Q: The target is the transcriptional regulatory protein ZraR from the Burkholderia cepacia complex.

Target sequence: MRSLGGEAREFASGPAFLASDVVSRTGCLICDLQMPEMDGLEVLAEMEARSLHIPTLLVTAFVSARASERVRASTALCLLEKPIDAQELEGWLARALGYG

Starting binder: MKKKSKKDKNIPGPYPTFEEYKKTVKKVEEIKGPLTKKQEKEVRKAYEEDGFGYKLIAVDIENN

Predicted starting complex, target first:
């Protein structure tokens, strides 16, 4: 995390992140898709509604054609299947942050 | 005040019951009807492993 040039913070819910003091200065969001209070697609929709344009990597327990289609229609950069491969994650973070 | 099964680690915040997690998976995946046996096993495995849990990680936070 620190190798990405900035601070990292974890949040237990979409609303906690969206209400935080870091939402307007976050370079990339890694967001679980299956969250019961506000799922990952709902977080993306809320960010769009607030004109927040944060590059976002969604993660999921399993990938299906339907989930992949919905993610492609969203503002998310990708949908990654858990467990997340560290090299793959680093590659997507570099792209999200404009390193490549 | 609702108590969840102790098996679900009834922790305030990020950890739902398996049924709540499954419900969210079905909503997000737009899965109609019950999950298949394969899907349910995959969802349960992910729920139990909690490597990323359900959480958000904000990275590259800049400008204090």

A: Every structure and every effect on binding here is a computer prediction, not a measurement.

Q: The first mutant pairs F52L with D60R. Binder F52 has no steady contact, while D60 makes backbone hydrogen bonds with target E7 and G27 and touches L97. Is this a better binder than the start, our baseline?

A: No, it is predicted to be poorer. It has no reliable pose, so contacts cannot show which edit is responsible.

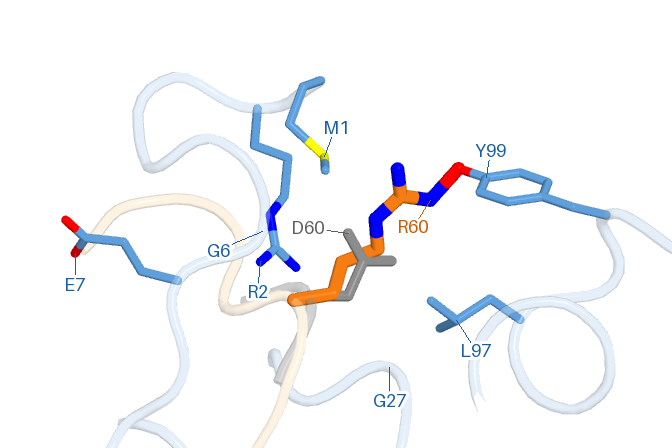
D60R near target E7, G27 and L97, with the old side chain gray, the new one orange and target residues blue. These views use one predicted model apiece and draw its polar contacts as dashes; the text follows the consensus of the predictions, so the two can differ.

Q: Binder E30, in a loop, forms salt bridges with target R66 and R70. Would E30T outcompete the baseline?

A: No, it is expected to lose, and its placement is uncertain. A short, neutral threonine probably cannot replace the acid's attraction to two arginines.

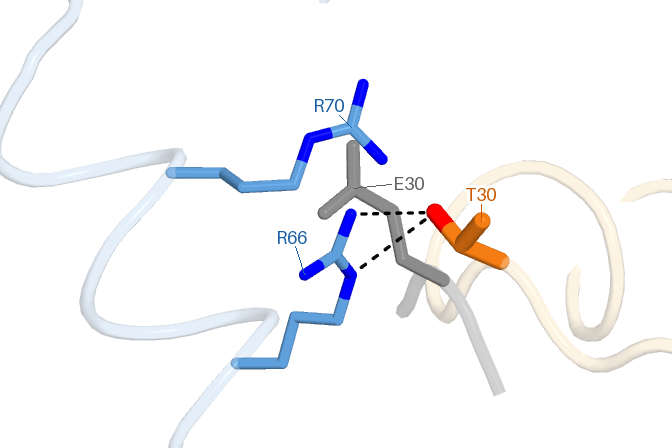
E30T beside target R66 and R70.

Q: Verdict on E42F? This glutamate, in the binder's second helix, rests against target F62.

A: Strongly detrimental, by prediction, with no dependable pose. An aromatic neighbour might seem to suit F62, and the contacts do not explain the loss.

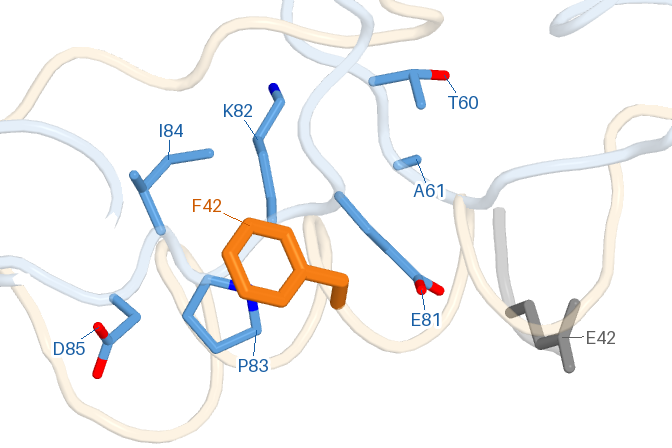
E42F, laid onto the earlier pose, near target A61, K82 and P83.

Q: Y21, in the binder's first helix, lies against target Q34. Does Y21N make a better binder?

A: No, a poorer one is predicted. No clear pose emerges, but asparagine may be too small and polar to replace the ring's broad surface.

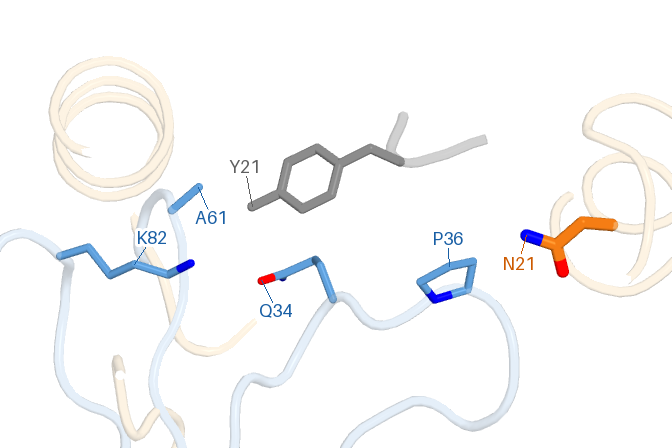
Y21N, superimposed on the earlier pose, with target Q34, P36 and A61.

Q: Take E30K, A46M, F52L and D60A together. Binder E30 pairs with target R66 and R70, A46 touches target A61, F52 has no steady partner, and D60 meets target E7, G27 and L97. Would this outcompete the baseline?

A: No, it is expected to lose, and cannot be placed reliably. A lysine facing two arginines could be repelled, though no edit is isolated here.

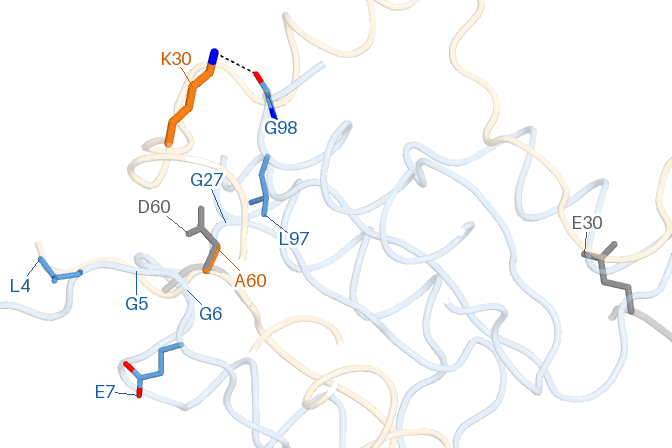
D60A and E30K, with target E7, G27 and L97 drawn.

Q: Verdict on I61L? Binder I61, just past the strand, bonds to the backbone of target E7 and touches A8, R9, V22 and R25.

A: Neutral in the prediction, so the baseline stays. Leucine keeps most contacts, trading target R25 for T26, while binder E62 loses a hydrogen bond to R25. The two similar hydrophobic side chains seem interchangeable here.

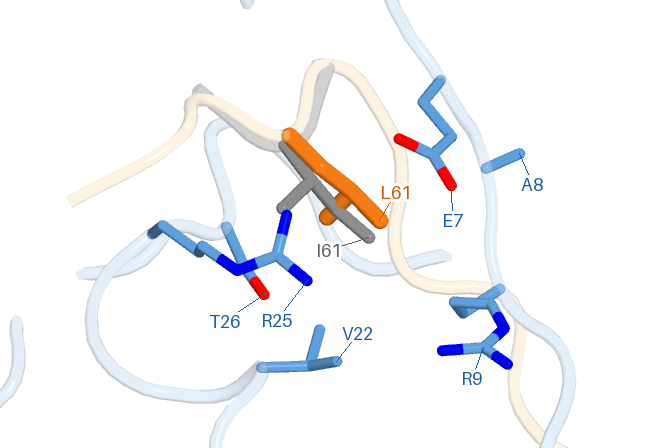
I61L among target E7, A8, R9, V22, R25 and T26.

Q: Next come P14D, E29Q, K55E and L56K. Binder P14 has no steady contact, E29 hydrogen-bonds to target Q34 and S64, K55 pairs with target E10, and L56 nestles among target F11, F17, L29, M35 and V43. Is this version better?

A: No, it is computed to bind more poorly, without a trustworthy pose. Burying lysine in a hydrophobic pocket and facing E10 with another acid are both plausible causes.

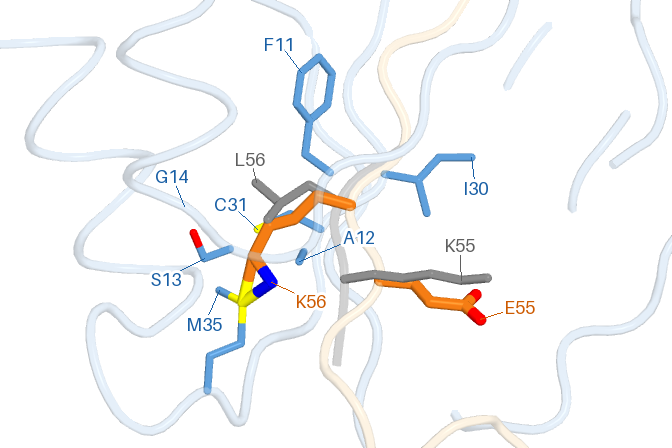
L56K and K55E near target F11, C31 and M35.

Q: Would V28R, G53R, A58F and N63W together outcompete the baseline? Binder V28 contacts target L33, D39 and R70, and A58 sits against target F17 and T26. Binder G53 only grazes target D32 and K82, as N63 does target R25.

A: No, this mutant is expected to lose. Its position is unresolved. All four side chains grow, so crowding is possible, but no single edit can be blamed.

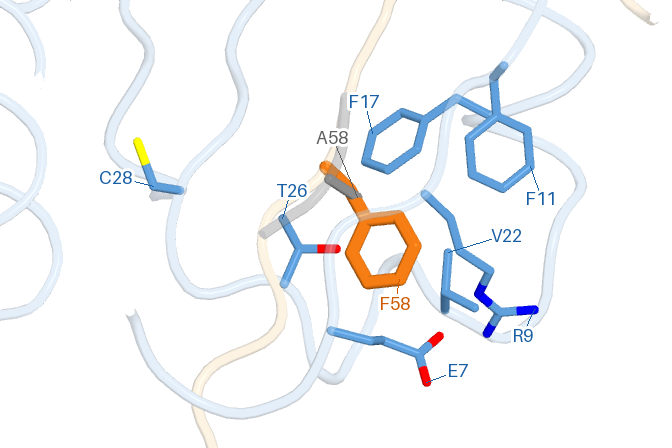
A58F among target F11, F17, V22 and T26.

Q: Verdict on E29D? In the binder's first helix, E29 hydrogen-bonds to target Q34 and S64 and leans on F62 and A67.

A: Beneficial, as modelled, and it becomes the baseline. D29 keeps only the S64 bond. Binder K27 also loses its bond to target R70, and binder E42 eases off target F62. These losses do not explain the gain, though the shorter acid may fit more comfortably beside S64.

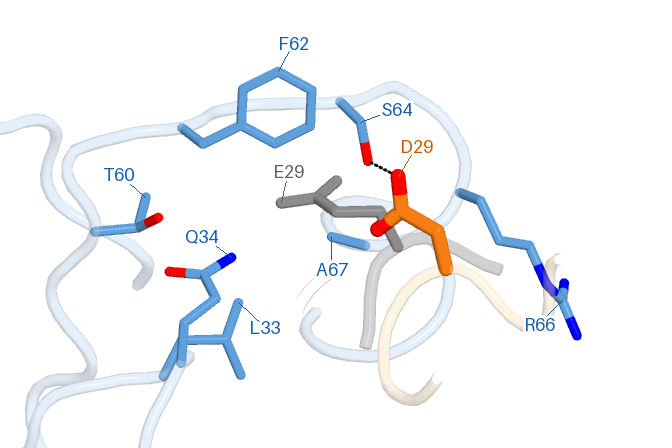
E29D with target Q34, F62, S64 and A67.

Q: Binder P16, in a loop, now only brushes target P36. Strand residue V59 bonds to the backbone of target G27 and C28 and rests on C28. Is P16M with V59I a better binder?

A: Yes, it is predicted to be better, and both edits carry forward. M16 lies against target M35 and P36, while I59 keeps the backbone bonds and reaches target L93. Binder T24 gains a hydrogen bond to M35, and binder D50 swaps its salt bridge with target K82 for a backbone hydrogen bond. Either larger hydrophobic side chain may be filling spare room.

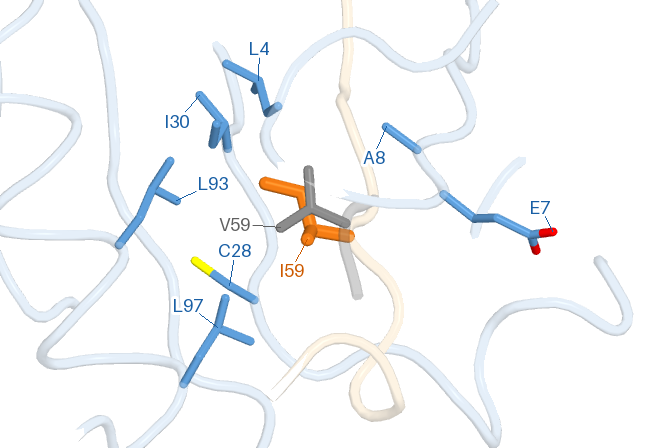
V59I near target C28, I30 and L93.

Q: Binder A58 bonds to the backbone of target R9, with its methyl against F17 and T26. Would A58R outcompete the baseline?

A: No, it is expected to lose by a wide margin. R58 forms a salt bridge with target E10 and backbone-bonds to I30 instead, while binder K55 loses its backbone pairing with target D32. This suggests that the strand slips out of register because arginine cannot fit alanine's niche.

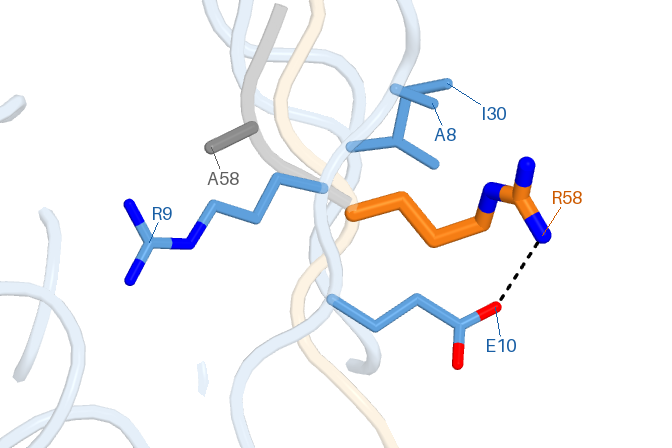
A58R with target R9, E10 and I30, the old binder laid onto the new pose.

Q: Verdict on E30N with N63Y? Binder E30 still pairs with target R66 and R70, and N63, in the tail, skims target L4, G5, G6 and Y99.

A: Detrimental, by prediction. Y63 settles against Y99, but N30 makes only glancing contact with R66, and binder I59 leaves target L93. The missing salt bridges are the likelier cause, given E30T.

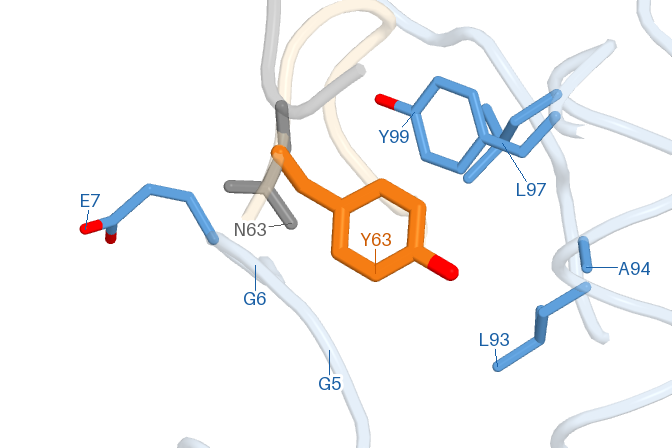
N63Y near target G5, G6 and Y99.

Q: Binder K27 forms salt bridges with target D39 and E42, and L56 fills the pocket lined by target F11, L29, M35 and V43. Is K27E with L56Y a better binder?

A: No, it is predicted to be far poorer. Y56 stays in the pocket and adds hydrogen bonds to the backbone of target G14 and M38, but E27 loses both bridges and sits near the like charge of D39. Repulsion is a reasonable suspect, although tyrosine's bulk may also cost something.

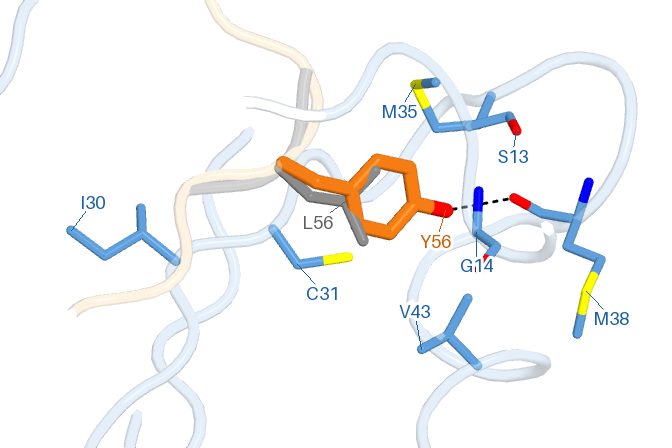
L56Y among target G14, M35, M38 and V43.

Q: Would Y21R, replacing the binder's ring against target Q34, outcompete the baseline?

A: No, it is expected to lose heavily, and no reliable pose is found. Arginine is long, but its flexible, charged chain is probably a poor substitute for an aromatic ring.

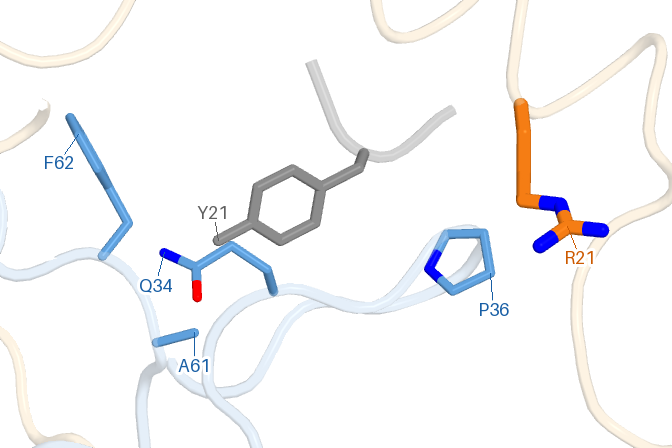
Y21R, overlaid on the earlier pose, near target Q34, A61 and F62.

Q: And the verdict on Y21V, at that same contact with target Q34?

A: Strongly detrimental in the prediction, again with uncertain placement. Hydrophobic character alone seems insufficient, perhaps because valine lacks the ring's reach and suits a helix less well.

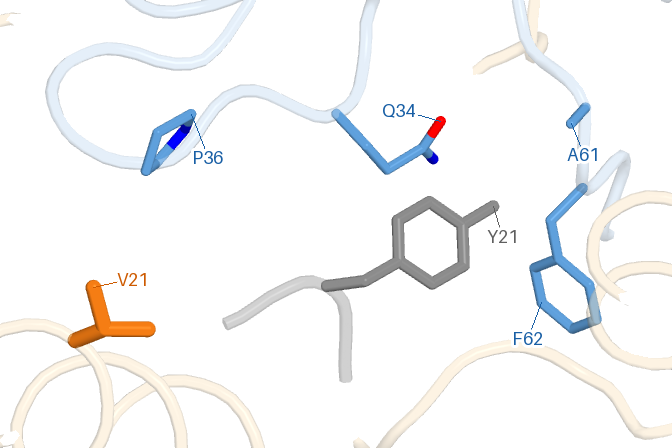
Y21V, overlaid on the earlier pose, with target Q34, P36 and A61.

Q: Consider P14F, V43I, A58L and N63W. Binder P14 now touches target A12, binder V43 meets target F62, A58 faces target F17 and T26, and N63 lightly brushes the target around L4. Is this version better?

A: No, it is computed to be poorer, despite added contacts. F14 gains target F11, I43 keeps F62, L58 adds target F11 and V22, and W63 rests on L4. However, binder I61 loses its backbone bond with target R25, as does D50 with target K82. Leucine may wedge the strand outward, but the edits cannot be separated.

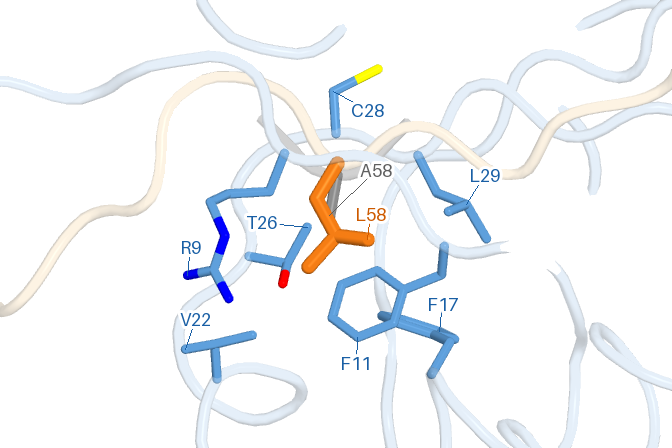
A58L among target F11, F17, V22 and T26.

Q: Would Y21T with A58D outcompete the baseline? They replace the binder's ring on target Q34 and its methyl against target F17 and T26.

A: No, it is expected to fall far behind, with no convincing pose. Both edits are suspect, since one removes the ring and the other points a charge at a largely hydrophobic niche.

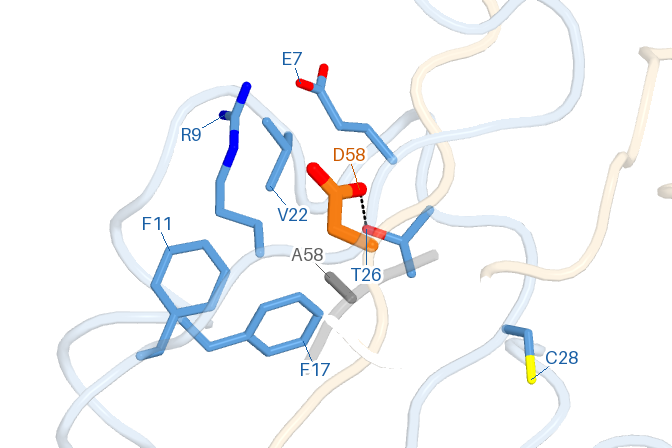
A58D near target F11, F17 and T26.

Q: Verdict on M1Q, P14A, E42A and I61V? Binder M1 has no steady contact, P14 touches target A12, and binder E42 grazes target F62. I61 now backbone-bonds to target R25 and lies along R25, T26 and G27.

A: Strongly detrimental, as modelled. Positions 1 and 42 show no contact change, but A14 lets go of A12 and V61 of T26. Binder D50 and G53 lose their hydrogen bonds to target K82, while K55 gains contacts with target F11 and A12. That loop rearrangement may matter, though its cause is unclear.

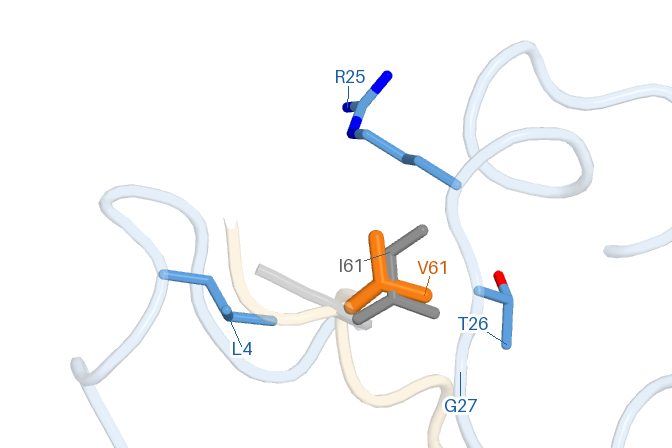
I61V beside target R25, T26 and G27.

Q: What about K4H, Y21F, D50E and K55R? Binder K4 has no steady partner, Y21 lies on target Q34, D50 contacts target K82, and K55 pairs with target E10 while backbone-bonding to D32. Is this a better binder?

A: Yes, it is predicted to be better, and all four edits join the baseline. H4 has no steady contact either, F21 keeps Q34 and adds target A61, E50 spreads across target A61, K82 and P83, and R55 preserves the salt bridge and backbone bonds. Binder M16 loses target M35, and A46 loses A61. Keeping the ring and lengthening the acid may improve the fit around A61, but no edit earns the credit alone.

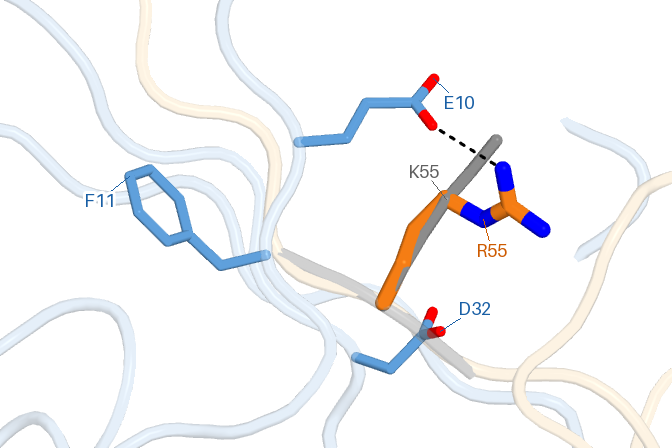
K55R with target E10, F11 and D32.

Q: Which design is best overall?

A: That last mutant, which is predicted to bind far better than the start. It carries K4H, P16M, Y21F, E29D, D50E, K55R and V59I.

Final binder: MKKHSKKDKNIPGPYMTFEEFKKTVKKVDEIKGPLTKKQEKEVRKAYEEEGFGYRLIAIDIENN

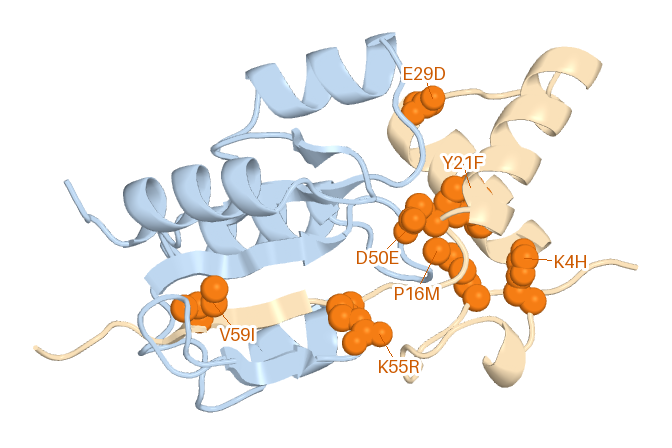
The whole final complex, with the target pale blue, the binder pale orange and side chains that differ from the start as orange spheres.

Q: What does this target want from a binder?

A: The predictions favor an extended segment at binder positions 55 to 61 that pairs with the target's backbone. Along it, they favor a positive charge at 55 for target E10, leucine at 56 in the hydrophobic pocket, a small alanine at 58 against target F17 and T26, and a hydrophobic side chain at 59 that reaches target L93.

In and just after the binder's first helix, they favor an aromatic ring at 21 against target Q34, a positive charge at 27 for target D39 and E42, a short acid at 29 for target S64, and glutamate at 30 for target R66 and R70. Methionine at binder 16 and glutamate at 50 add packing, though these, like the choices at 27, 55, 56 and 59, are supported only by combined edits.

The predictions argue against losing the ring at binder 21, removing the charge at 30, putting phenylalanine at 42, or adding bulk or charge at 58. Extra contacts do not appear to compensate when the strand's backbone pairing or the salt bridges at 27 and 30 give way.